The binder covers one face of a β-sheet, along with its edge strand and neighbouring loops, on small ribosomal subunit protein bS6 from Pseudomonadota. All structures here are modelled, and all effects on binding are predicted from them, not measured.

The target sequence is: MRHYEIVLLVHPDQSEQVPAMLERYRSVIETRGGAIHRQEDWGRRQLAYPIAKVHKAHYLLLNIEANDEAMRELASAFRFSDAVLRNLVIKRDEAVTEPSAIAIARESEERRDRRPRRDERDGEAVAAEGDAEGDDAVADDTDA

The 68-residue minibinder starts as: GPFDGEVAYANAPDGDEYRFVLRRRGDEVEVTVYRADDPDRPLRSVTMPARDTAYLAYRLLELIDRLQ

Computed backbone of the complex, before any changes:
Amino acid sequence: MRHYEIVLLVHPDQSEQVPAMLERYRSVIETRGGAIHRQEDWGRRQLAYPIAKVHKAHYLLLNIEANDEAMRELASAFRFSDAVLRNLVIKRDEAVTEPSAIAIARESEERRDRRPRRDERDGEAVAAEGDAEGDDAVADDTDA
Amino acid sequence: GPFDGEVAYANAPDGDEYRFVLRRRGDEVEVTVYRADDPDRPLRSVTMPARDTAYLAYRLLELIDRLQ
């Protein structure tokens, strides 16, 4: 058994198929003694460039424990599915269960969009002191 | 450890497969991109912050898009 992290980009018109797709992937994994340790739904997000003439994709994140046979079946399922625009599989050394940075950022953005600017500590440690990817995330080193 | 020697593949629209070799260097990750069928010729090498894997995966998907 090895640990993997998988990012799936699903065609936005196929978002309704996501629950059935995930059930099928879970069956492939668990039938072979694996497990899903983290499952996140990042919703529809803007693409940096169009894929299959769409400008958004439904992003899914999975952290799984699976053997080589399960991974072969998953790869086949992704390839066979017209709904999966992209997949990225990364080997990990351990299970991951904590929320991703993207999930945290998405939750913070929705909270800020819903409430007026009240940066009087909403929460514990003045969470919004903007050190995360704030200032240095002004990506301007692309000329190299 | 995490992001050290890992390999990632992506399903690309042109049918090409790409392989990433990740090297952890402190708080940074050096990513070297290869074509899956030509492991002796690096296409590109970039360095990015060693954040969580979801962030890395997102950045790797963007990188693949620029190569195509």
């Amino acid at each position: 058994m090895r640990h993997y992290e998988i990012v799936l980009l699903v065609h936005p018109d196929q978002s309704e198929q996501v629950p059935a797709m995930l059930e099928r992937y879970r069956s492939v994994i668990e039938t072979r003694g694996g497990a899903i340790h983290r499952q996140e739904d990042w919703g529809r997000r803007q693409l940096a460039y169009p894929i299959a003439k769409v400008h958004k994709a439904h992003y899914l994140l999975l952290n799984i424990e699976a053997n080589d046979e399960a991974m072969r079946e998953l790869a086949s399922a992704f390839r066979f599915s017209d709904a999966v625009l992209r997949n990225l599989v990364i080997k990990r050394d351990e299970a991951v269960t904590e929320p991703s940075a993207i999930a945290i950022a998405r939750e913070s953005e929705e909270r800020r969009d819903r409430r007026p600017r009240r940066d009087e500590r909403d929460g514990e440690a003045v969470a919004a002191e903007g050190d995360a990817e704030g200032d240095d995330a002004v990506a301007d080193d692309t000329d190299a | 450890g995490p992001f050290d020697g890992e390999v990632a593949y992506a399903n690309a629209p042109d049918g090409d497969e790409y392989r990433f070799v990740l090297r952890r260097r402190g708080d940074e990750v050096e990513v070297t991109v290869y074509r899956a069928d030509d492991p002796d010729r690096p296409l590109r090498s970039v360095t990015m912050p060693a954040r969580d894997t979801a962030y890395l995966a997102y950045r790797l998907l963007e990188l693949i898009d620029r190569l195509q």

Does changing the binder's E to M at position 6, A to S at position 54 and D to G at position 65 affect binding? It isn't predicted to, so the starting design remains the current lead. M6 trades a like-charge encounter with target D93 for contact with target I90, and S54 stays against target W42 but loses a backbone hydrogen bond to target E5. G65 gives up target Y49 and R86. Gains and losses may cancel.

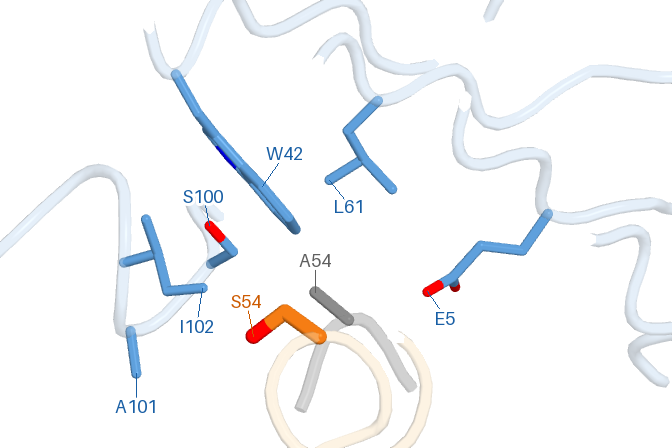
A to S at position 54 appears with the old side chain gray, the new one orange and target residues, including W42 and I102, blue. Throughout, dashed lines are the polar contacts of just the one model drawn; the text goes by what most predictions agree on, which may be fewer bonds.

Is the variant with A to S at position 54 and Y to I at position 58 a poorer binder? No, it is predicted to be better, and both mutations are kept. These helix residues now both rest against target W42. I58 retains the tyrosine's contacts with target Y59 and I102, so its compact, branched shape may suit this hydrophobic patch.

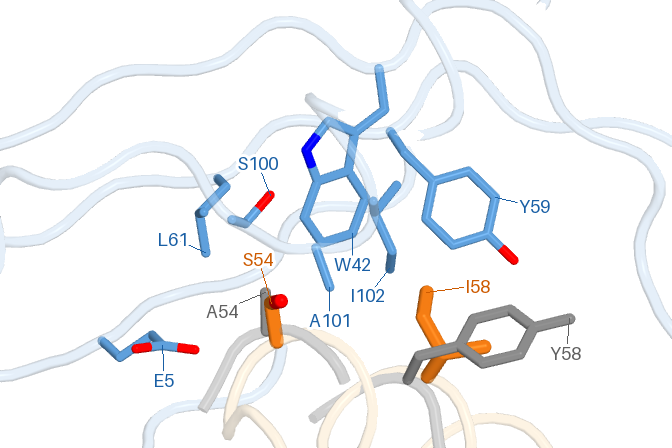
A to S at position 54 and Y to I at position 58 appear with target W42, Y59 and I102.

Is E to I at position 62 worth making? Probably not: binding is predicted to fall, so E62 stays. Either side chain reaches target A48 from the helix, and binder L61 gains contact with target R86. The contacts don't explain the decline.

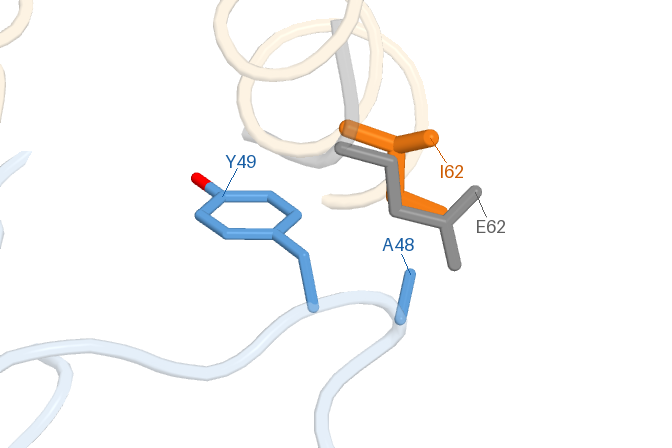
E to I at position 62 appears with target A48 and Y49.

Do E to K at position 6, L to I at position 61 and D to S at position 65 improve affinity? No, predicted affinity is about equal, and none is kept. K6 forms a salt bridge with target D93, while S65 loses one with target R86. I61 touches target L9 instead of target V7 and L88.

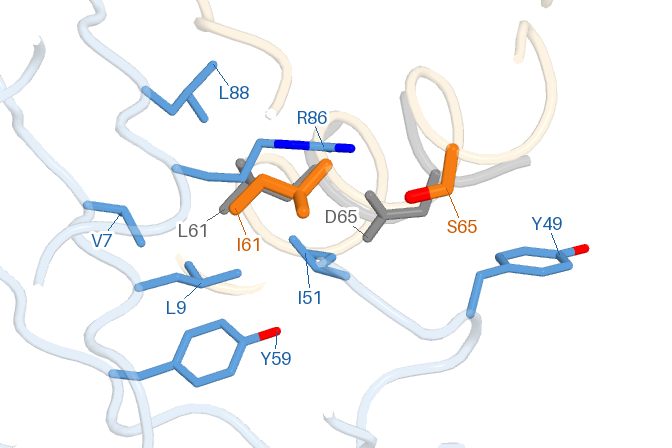
L to I at position 61 and D to S at position 65 appear with target L9, Y49 and R86.

Does R to E at position 66 affect binding? It seems to: predicted binding improves, making this the current lead. The helix residue still lies against target Y49, though without its hydrogen bond. Elsewhere, binder N11 gains a hydrogen bond to target N87, so the benefit may be indirect.

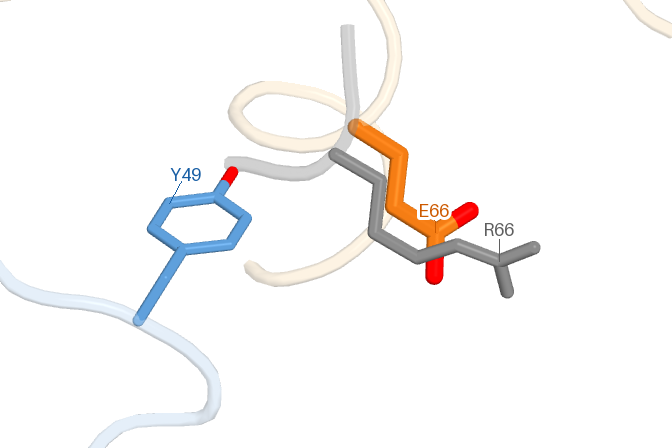
R to E at position 66 appears with target Y49.

Is the variant with V to P at position 7 and E to D at position 62 a poorer binder? No, it is computed to be equivalent, and the current lead stands. Loop position 7 only grazes the target either way, while D62 keeps its charge and adds target Y49 to its contact with target A48.

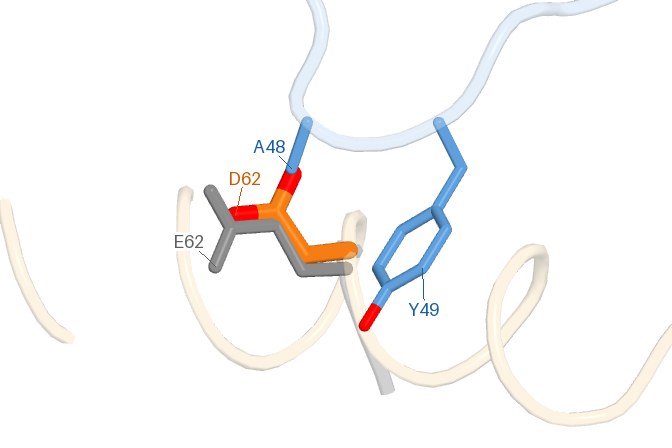
E to D at position 62 appears with target A48 and Y49.

Is reverting S to A at position 54 worthwhile? Probably not: binding is expected to weaken, so S54 stays. Both residues touch target W42 and I102, but serine also hydrogen-bonds to the latter's backbone. Alanine lacks the hydroxyl, a plausible cause, although binder A10 and N11 also lose contacts with target L88 and N87.

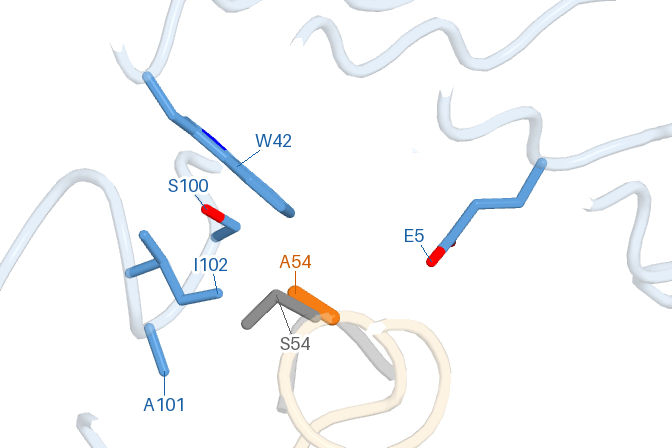
S to A at position 54 appears with target W42 and I102.

Does A to L at position 12 give better affinity? No, modelled affinity is about equal, and the mutation is set aside. Both side chains meet target R86 from the binder's first strand. A new backbone hydrogen bond between binder V7 and target K91 brings no evident benefit.

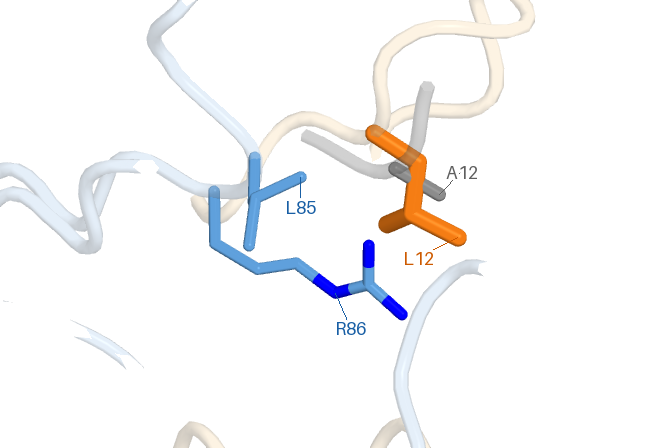
A to L at position 12 appears with target L85 and R86.

Does combining V to P at position 7, A to L at position 12, P to S at position 13 and E to D at position 62 affect binding? Apparently so: predicted binding improves, and all four carry forward. P7, L12 and D62 keep largely the same partners. Position 13 shifts from target R86 to L85, forming a backbone hydrogen bond. Serine has the backbone NH that proline lacks and may extend the strand pairing, though no variant tests it alone.

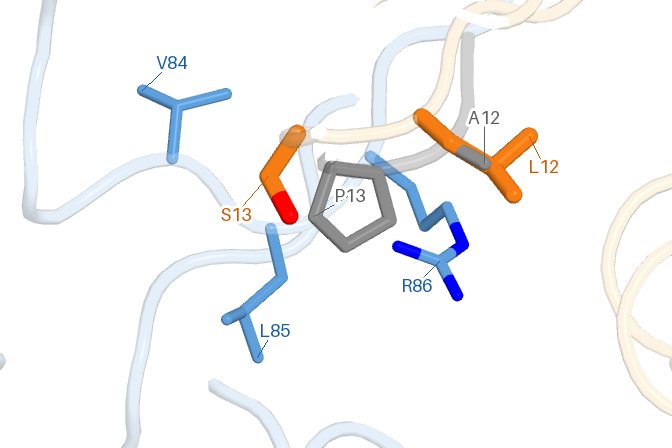
P to S at position 13 and A to L at position 12 appear with target V84, L85 and R86.

Is the variant with F to H at position 3 and L to I at position 12 a poorer binder? Yes, it is predicted to be far poorer, and is dropped. Position 3 has no lasting target contact either way, and I12 meets target R86 as leucine does. These contacts leave the large loss unexplained.

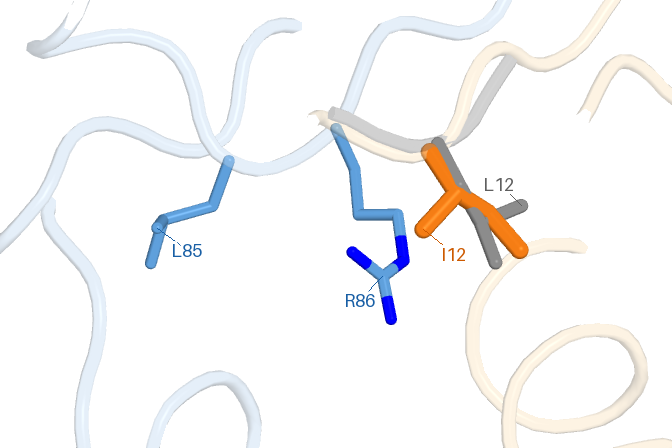
L to I at position 12 appears with target L85 and R86.

Are A to V at position 10 and S to P at position 13 worth making? Probably not: predicted binding falls, and neither is kept. V10 preserves the contact with target L88. P13 still touches target L85 but loses the backbone hydrogen bond, which fits the strand-pairing idea, although valine's bulk could also contribute.

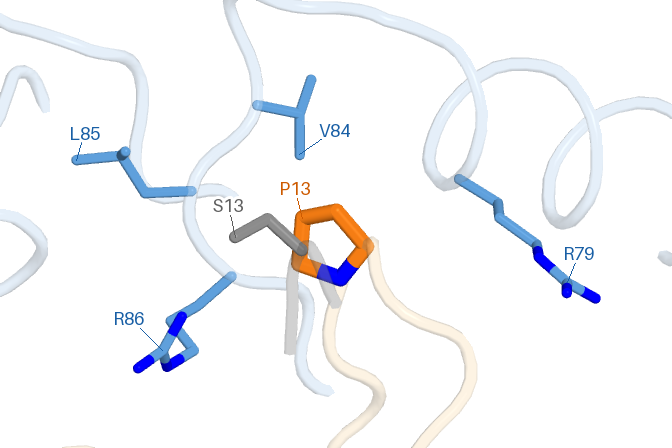
S to P at position 13 appears with target V84, L85 and R86.

Do F to D at position 20, L to N at position 61 and E to F at position 66 improve affinity? No, predicted affinity is far poorer, and the current lead stands. The variant cannot be placed reliably on the target. Beforehand, F20 and L61 both cover target L88, with L61 also reaching target V7, so polar replacements plausibly spoil a hydrophobic cluster. Replacing E66, here hydrogen-bonded to target Y49, may matter too.

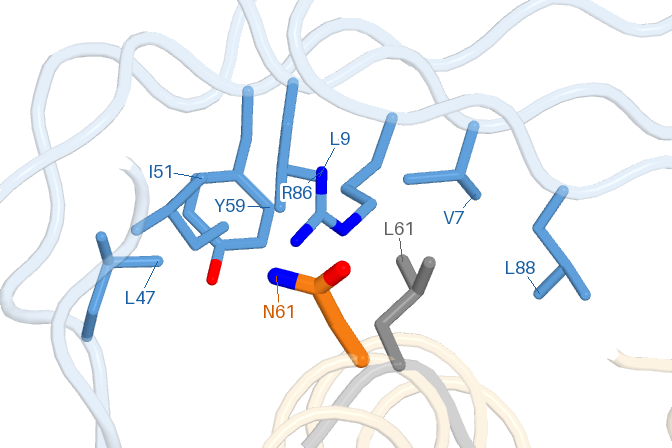
L to N at position 61 is laid onto the earlier design's pose, with target V7, R86 and L88.

Does D to T at position 16 affect binding? It seems to: computed binding improves, and T16 is kept. Neither residue engages the target, and binder S13 loses some packing with target L85, so the contacts offer no explanation. Threonine's preference for β-strands might help the binder's second strand.

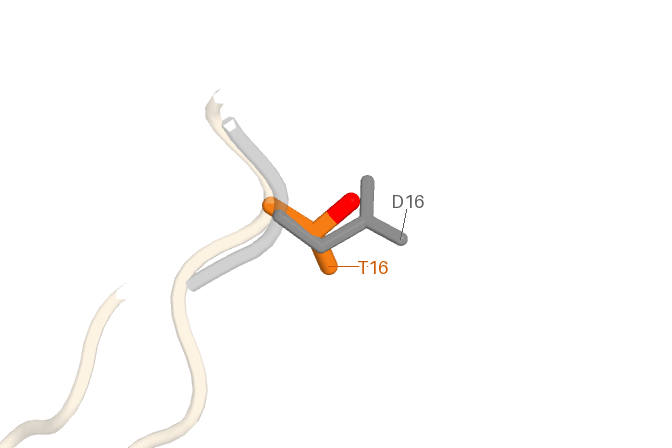
D to T at position 16 appears with no target residue close enough to draw.

Is the variant with E to W at position 6, L to K at position 12 and E to D at position 66 a poorer binder? No, it is predicted to be equivalent, and is not adopted. W6 exchanges a salt bridge with target R2 for contact with target I90. K12 brings positive charge beside target R86, while D66 gains a hydrogen bond to target Y49, perhaps compensating.

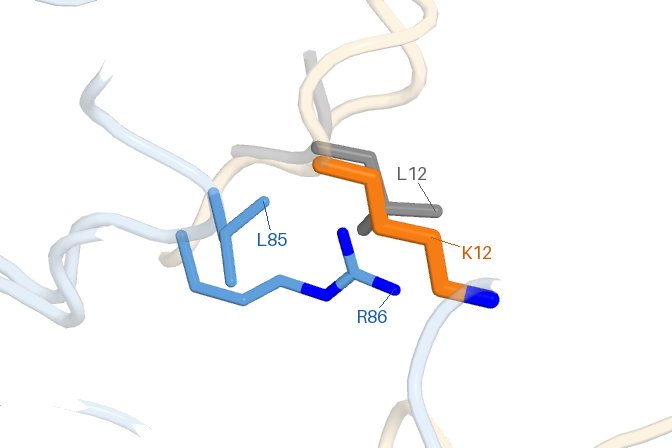
L to K at position 12 appears with target L85 and R86.

Are F to Y at position 3, V to A at position 46 and R to E at position 59 worthwhile? Probably, yes: a gain is predicted, and all three are kept. None holds a target contact before or after. Binder P2 and A57 gain contacts with target I90 and V7 respectively, suggesting an indirect change in fit.

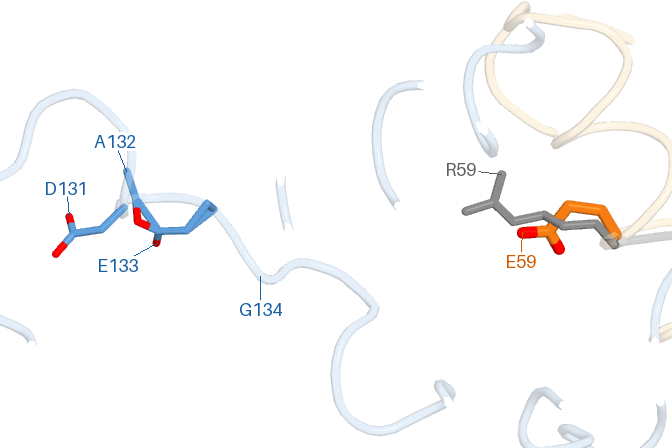
R to E at position 59 appears with target D131, A132, E133 and G134.

Does E to L at position 6 give better affinity? No, predicted affinity is poorer, so E6 stays. Leucine forfeits the salt bridge with target R2 and only skims target I90, K91 and D93. Binder G1 and P2 also lose their contacts. Since the W6 variant tolerates losing that bridge, the wider loop rearrangement may matter as well.

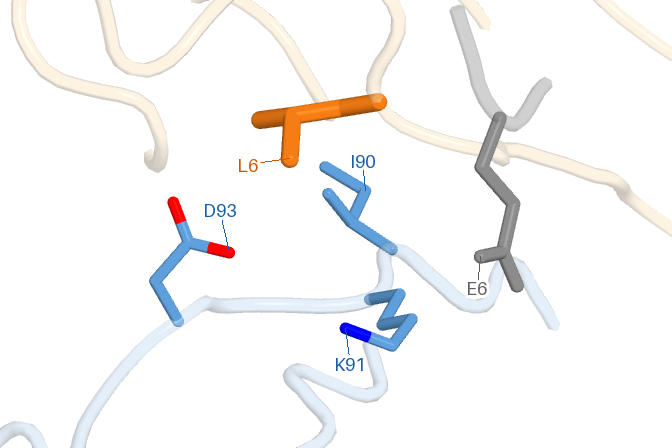
E to L at position 6 appears with target I90, K91 and D93, the old binder laid onto the new pose.

Does combining P to G at position 2, E to P at position 6, T to S at position 53 and L to K at position 56 affect binding? It seems to: predicted binding weakens greatly, and the variant is discarded. G2 leaves target I90, P6 loses the bridge to target R2, and S53 keeps its hydrogen bond to target E5 but not to target R92. Position 56 stays off the interface. These losses may add up, but none is isolated.

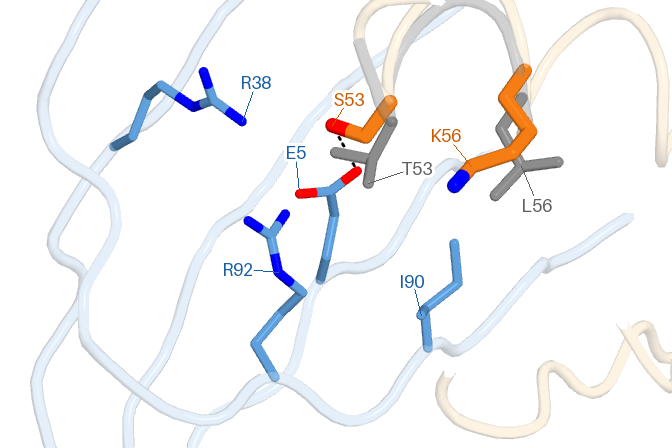
T to S at position 53 and L to K at position 56 appear with target E5 and R92.

The best design overall is the variant that introduces Y3, A46 and E59, predicted to bind far better than the start. Its sequence is: GPYDGEPAYANLSDGTEYRFVLRRRGDEVEVTVYRADDPDRPLRSATMPARDTSYLAIELLDLIDELQ

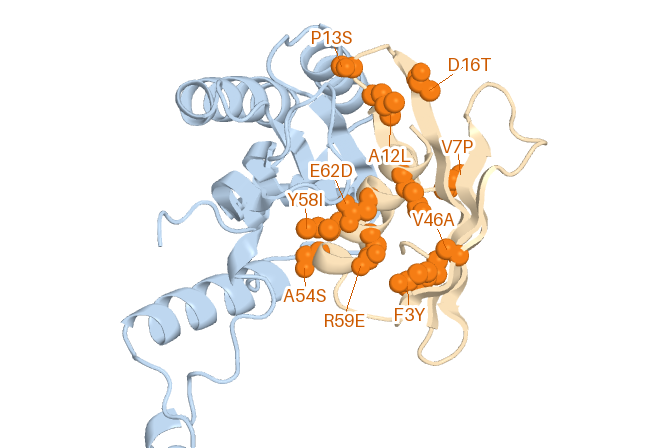
The final complex shows the target pale blue, the binder pale orange and side chains that differ from the start as orange spheres.

For this target, the predictions favor a binder strand whose Y9, N11 and S13 pair through their backbones with target V89, N87 and L85. Beside it, they favor nonpolar side chains at binder positions 10, 20, 57, 60 and 61 over target V7 and L88. At target W42 and I102, they prefer serine to alanine at binder position 54, with isoleucine alongside at 58.

Polar binder residues complete the modelled interface: T53 bonds to target E5 and R92, E6 pairs with target R2, and acidic residues at 62 and 66 meet target A48 and Y49. The bridge from binder D65 to target R86 appears more dispensable. The predictions argue against leucine at binder position 6 and isoleucine at 62 and, less certainly because other mutations accompany them, against proline at 13 and polar residues at 20 and 61.